# A minibinder at the strand edge of a CheW-like domain

The starting design was a 71-residue minibinder that laid its third strand alongside a strand of its target, a CheW-like domain-containing protein from Bdellovibrionales. The structures and binding effects described here all come from computation, with nothing measured.

Target: MFHEGRLKVHSEDNNTPAPAESKVSSIAERYLEIALGSEKYALPLLRVREVIAPPKVTEVPGTPAYYVGMMNLRGQVLSVIDLRKRLNITPKQEGQEAVVILEFDDVSIGAFVDSVNKVLSFSGSEVSAPPPNLNKTSAHVVGIYQSEENLVSILALEKLLDLPKIASHAA

Starting design: MDYEVEIIDEDEDTLIVGNKNPDGTPERFIVIRRFKEDGDEIYKQVKKAVKEAKNFDEFVELMEKLKEENQ

Binder F29 and V31 made backbone hydrogen bonds with target V51 and R49, and binder R33 bonded to the backbone of target L45, L46 and V48. Binder D9 and D11 formed salt bridges with target R30, while binder I16, P26 and V60 rested on target L45, V116 and R74, respectively. Each variant was built from the best design so far, called the reference, and compared with it.

## The third strand and its neighboring loop

R28A shortened a binder arginine that grazed target V51, I52 and A53. The substitution was computed to be unfavorable. The binder shifted, and alanine only brushed target V51 and I52, suggesting that a longer side chain helped cover this edge.

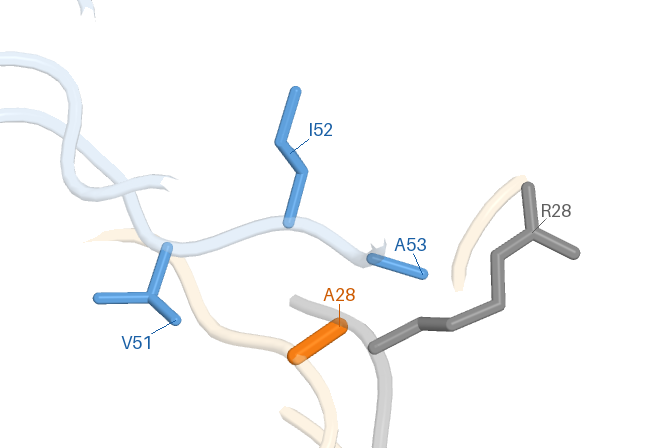
R28A near target V51, I52 and A53, with the old side chain gray, the new one orange and target residues blue. Here and below, any dashes link polar atoms that lie close in one sampled model; a bond that most other predictions lack is treated as absent in the text.

I30Q replaced a binder isoleucine in faint contact with target R49 and E50. This change was computed to be favorable, and the variant became the reference. Glutamine packed against target E50, and binder F29 gained contact with target V116, although binder R33 lost its hydrogen bonds to the target backbone. A polar amide probably suited these charged neighbors better than a hydrocarbon did.

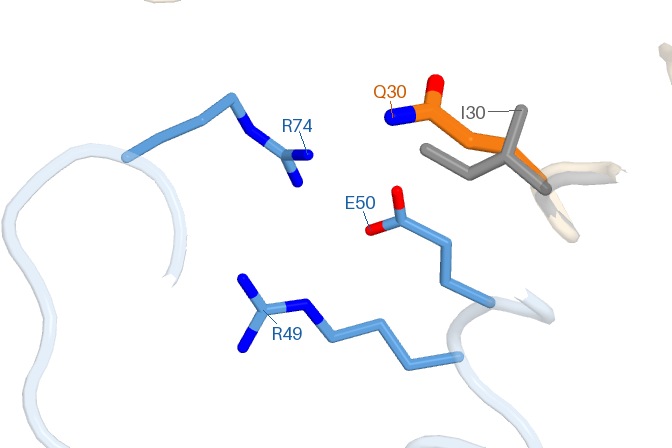
I30Q with target R49, E50 and R74.

In the binder loop preceding this strand, N21G removed a side chain from a residue that hydrogen-bonded to target Q96. The computed effect was strongly unfavorable. Glycine made no lasting contact and the pose moved. Both the lost bond and a more flexible loop may have contributed.

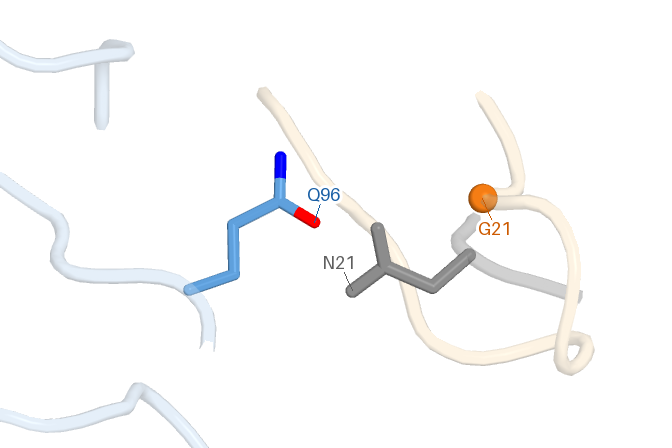
N21G with target Q96.

F29Y added a hydroxyl to the binder ring that packed on target L32, V51 and V116. It was computed to be highly unfavorable. In a shifted pose, tyrosine kept the packing and backbone bond with target V51 but lost L32 and V116. This hydrophobic patch likely accommodated the polar hydroxyl poorly.

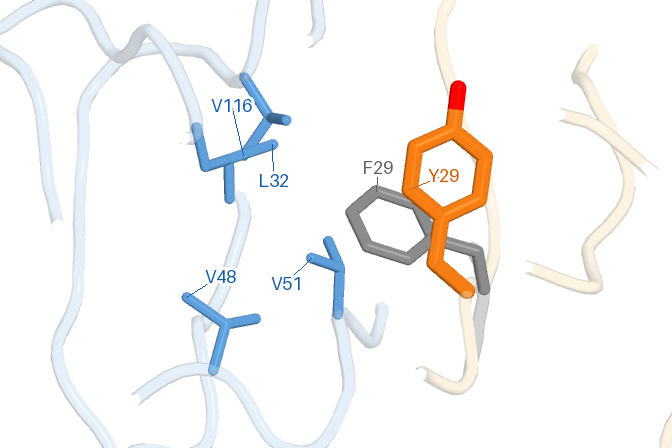
F29Y among target L32, V48, V51 and V116.

One variant combined N21V, V31A, N70L and Q71R. Binder N21 had bonded to target Q96, and binder V31 had packed on target L45, V48 and R49, whereas binder N70 and Q71 had no steady contacts. The set was computed to be very unfavorable, and no reliable pose emerged. Losses at binder positions 21 and 31 were plausible causes but could not be separated.

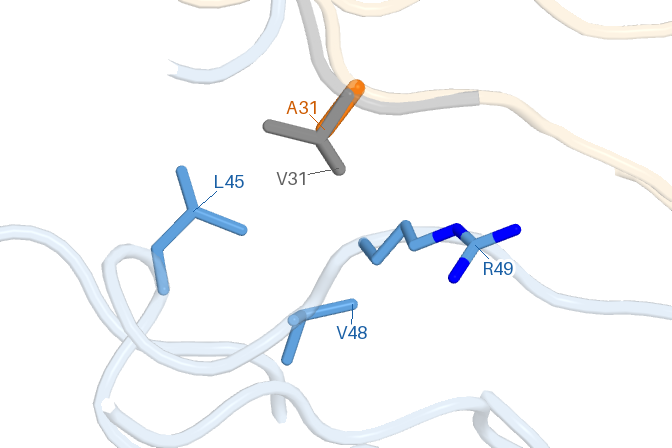
V31A, superposed on the reference pose, with target L45, V48 and R49.

R33V put a short, branched residue in place of the binder arginine lying against target L46. Computation showed this to be strongly unfavorable. The binder docked differently, with valine just grazing target T63.

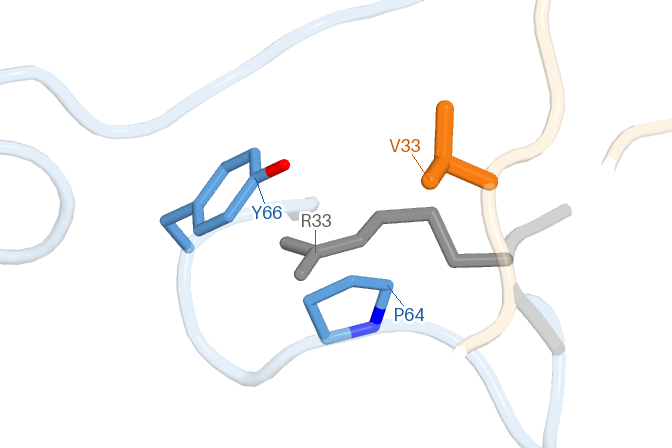
R33V with target P64 and Y66.

R33Y tested an aromatic ring at the same contact with target L46. It too was computed to be very unfavorable, and its placement was uncertain. Since neither a small hydrophobe nor a large ring served, arginine's flexible reach or its charge probably mattered.

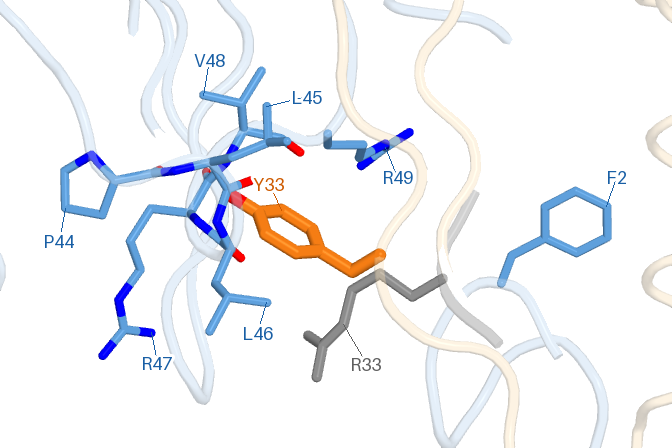
R33Y, superposed on the reference pose, near target L45, L46, R47 and V48.

## The surfaces flanking the paired strands

On the binder's second strand, T14F enlarged a threonine that lightly touched target R30 and L45. The result was computed to be favorable, and this variant became the reference. Phenylalanine packed on target I27, R30 and L45. As the pose adjusted, binder D13 gained packing and a backbone hydrogen bond with target I27, and binder P26 settled on target V116. The benefit may have come from the ring, the new seating or both.

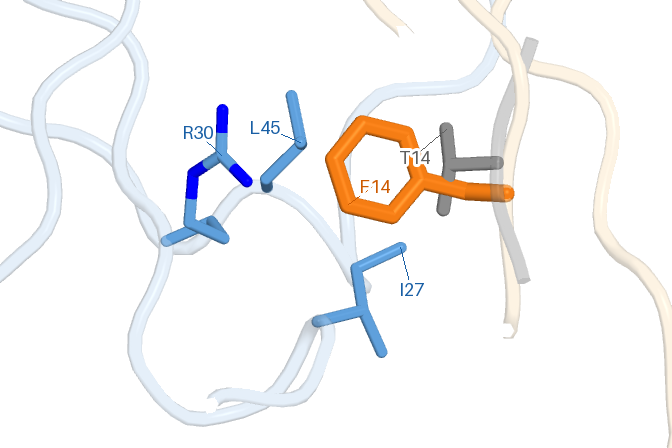
T14F with target I27, R30 and L45.

D11E, F14A, P26F and F29V were introduced together. Binder D11 had paired with target R30, and binder F14 had covered target I27, R30 and L45. Binder P26 had touched target V116, and binder F29 had packed on target L32, V51 and V116. The combination was computed to be favorable and was carried forward as the reference.

In the shifted complex, binder E11 kept the salt bridge and added packing on target S26 and R30, while binder A14 retained only target I27. Binder F26 packed on target L32, V116, N117 and K118 and made a backbone hydrogen bond with V116. Binder V29 still held target V51. The new ring at position 26 thus appeared to take over the patch vacated by the ring at 29, although no single substitution could be credited.

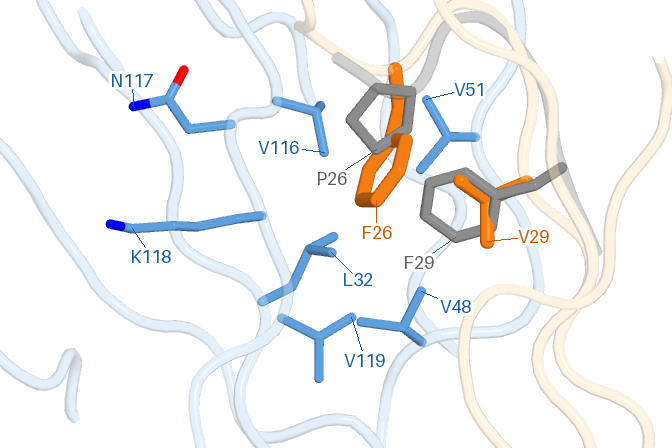
F29V and P26F with target L32, V51, V116, N117 and K118.

Another variant carried D23Y, V31A, V60H and E64D. Binder D23 had grazed target Q96, and binder V31 had packed on target V48. On the binder's second helix, V60 and E64 had both lain against target R74, with E64 forming a salt bridge. These changes were computed to be strongly unfavorable, leaving no dependable pose. Trimming the valine at 31 or disturbing the helix contacts could each have been responsible.

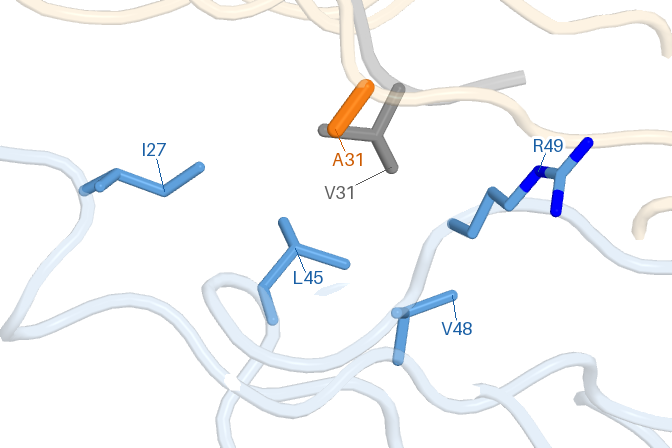
V31A with target I27, L45, V48 and R49.

## The first strand and its turn

D13I replaced the binder aspartate that packed on target S26 and I27 and hydrogen-bonded to both. The substitution was computed to be highly unfavorable. The binder adopted another pose, in which isoleucine had no stable contact. Its side chain cannot accept hydrogen bonds and may also have fitted the turn poorly.

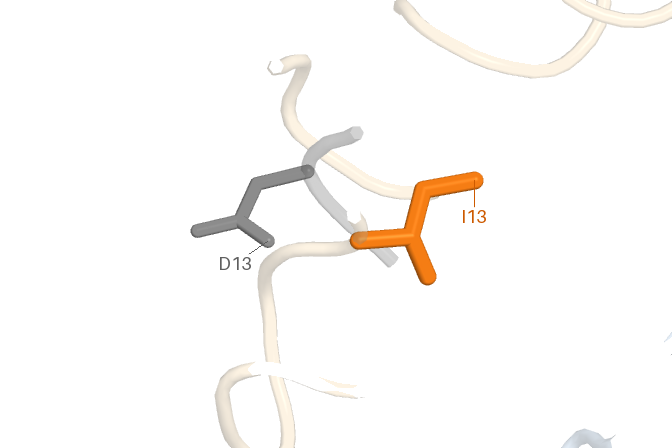
D13I, with no target residue close enough to be drawn.

E11K reversed the charge of the binder residue that packed on target S26 and formed a salt bridge with target R30. The effect was computed to be strongly unfavorable. Lysine still touched target R30, but the bridge was gone and the binder shifted. Binder D13 formed its own bridge to that arginine, which apparently did not make up for placing like charges together.

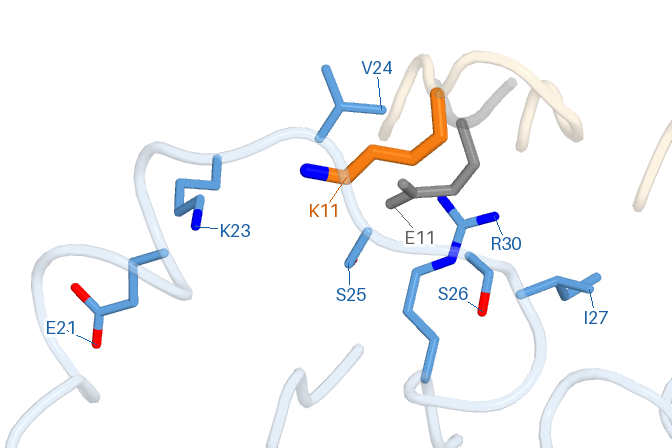
E11K with target S25, S26, I27 and R30.

## Contacts across the binder's sheet

D9W, A14L, F26N and V31Q changed several contacts at once. Binder D9 had paired with target R30, A14 had touched target I27, F26 had covered the patch around target V116, and V31 had packed on target V48. Together they were computed to be very unfavorable, and the binder could not be placed with confidence. Removing an acid while making hydrophobic contacts polar offered several possible explanations.

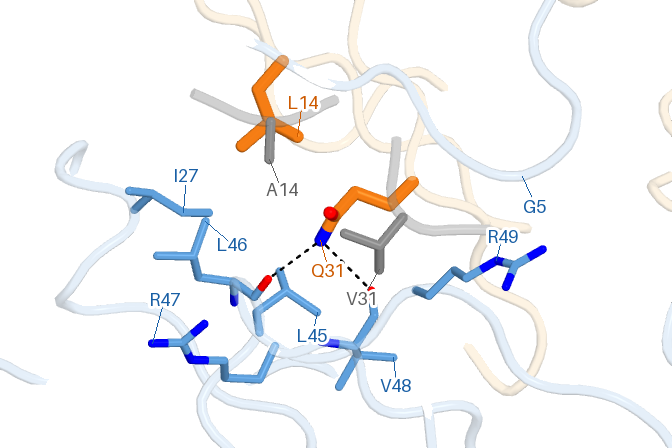
V31Q and A14L with target I27, L45, V48 and R49.

I8L exchanged a binder isoleucine at the fringe of target V119 for its isomer. This was computed to be about neutral, so the reference was kept. The pose shifted and leucine made no steady contact, suggesting that the original touch contributed little.

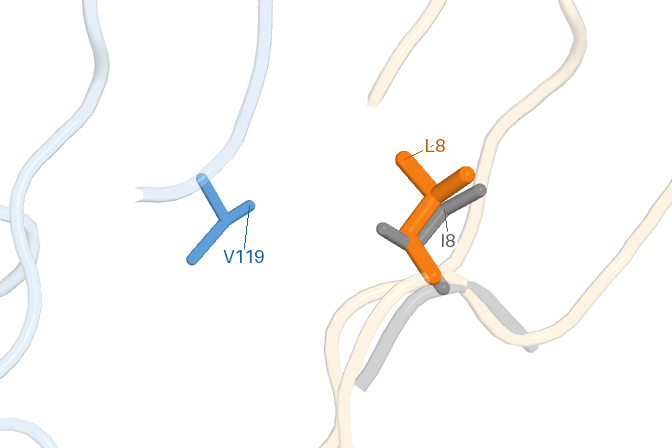
I8L with target V119.

F26Y, R28K, Q30S and R33Y came as a group. Binder F26 had covered the patch around target V116, R28 had packed on target I52, Q30 had skimmed target R49, E50 and R74, and R33 had rested on target L46. The group was computed to be strongly unfavorable. The binder moved to another surface, where its K28 met target D105 and D106, its S30 met target L78, S79 and S108, and its Y33 met target Y67 and L161. Binder Y26 had no lasting partner. R33Y had been damaging alone and might have sufficed here.

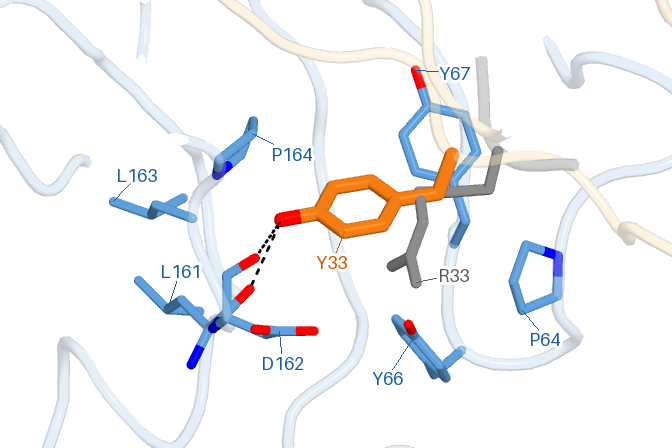
R33Y with target Y66, Y67 and L161.

V31K placed a charge where the binder valine packed on target V48 and made a backbone bond with target R49. Computation found it highly unfavorable, with no trustworthy pose. Every variant that replaced this valine, whether with alanine, glutamine or lysine, fared badly. That pattern suggested a need for a compact, strand-forming hydrophobe, though only lysine was tested alone.

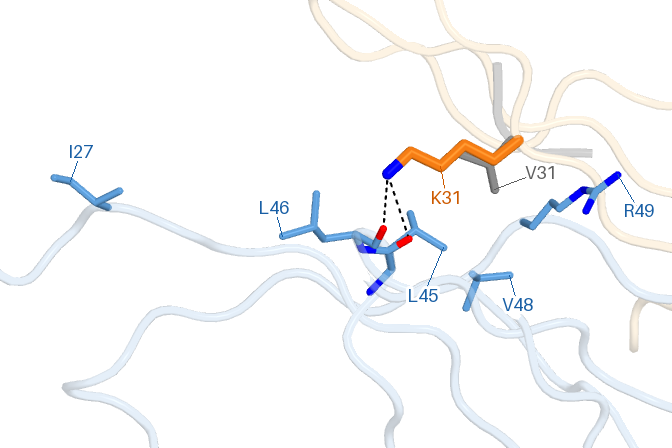
V31K with target I27, L45, L46, V48 and R49.

## What the target wants from a binder

The best design came from the variant combining D11E, F14A, P26F and F29V. Relative to the start, it carried D11E, T14A, P26F, F29V and I30Q. It was computed to be far more favorable, with a confidently predicted interface.

Best design: MDYEVEIIDEEEDALIVGNKNPDGTFERVQVIRRFKEDGDEIYKQVKKAVKEAKNFDEFVELMEKLKEENQ

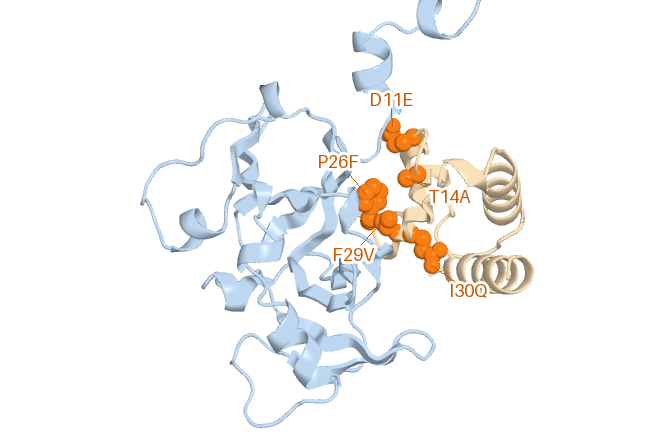
The complete complex, with the target pale blue, the binder pale orange and side chains that differ from the start as orange spheres.

The predictions favored a binder strand paired with target R49 and V51, using valines at binder positions 29 and 31. They also favored a phenylalanine over target L32 and V116, supplied from position 26 in the best design. Around target S26, I27 and R30, they favored acidic residues, with clear support at binder positions 11 and 13, while alanine sufficed at 14 in that setting.

Along the edges, the models preferred binder N21 near target Q96, R28 on target I52, a polar Q30, and R33 on target L46. Binder D9 against target R30, and V60 and E64 against target R74, remained in the interface but were never tested singly.

The predictions argued against a positive charge at binder position 11 or 31, isoleucine at 13, glycine at 21, alanine at 28, tyrosine at 29, and valine or tyrosine at 33.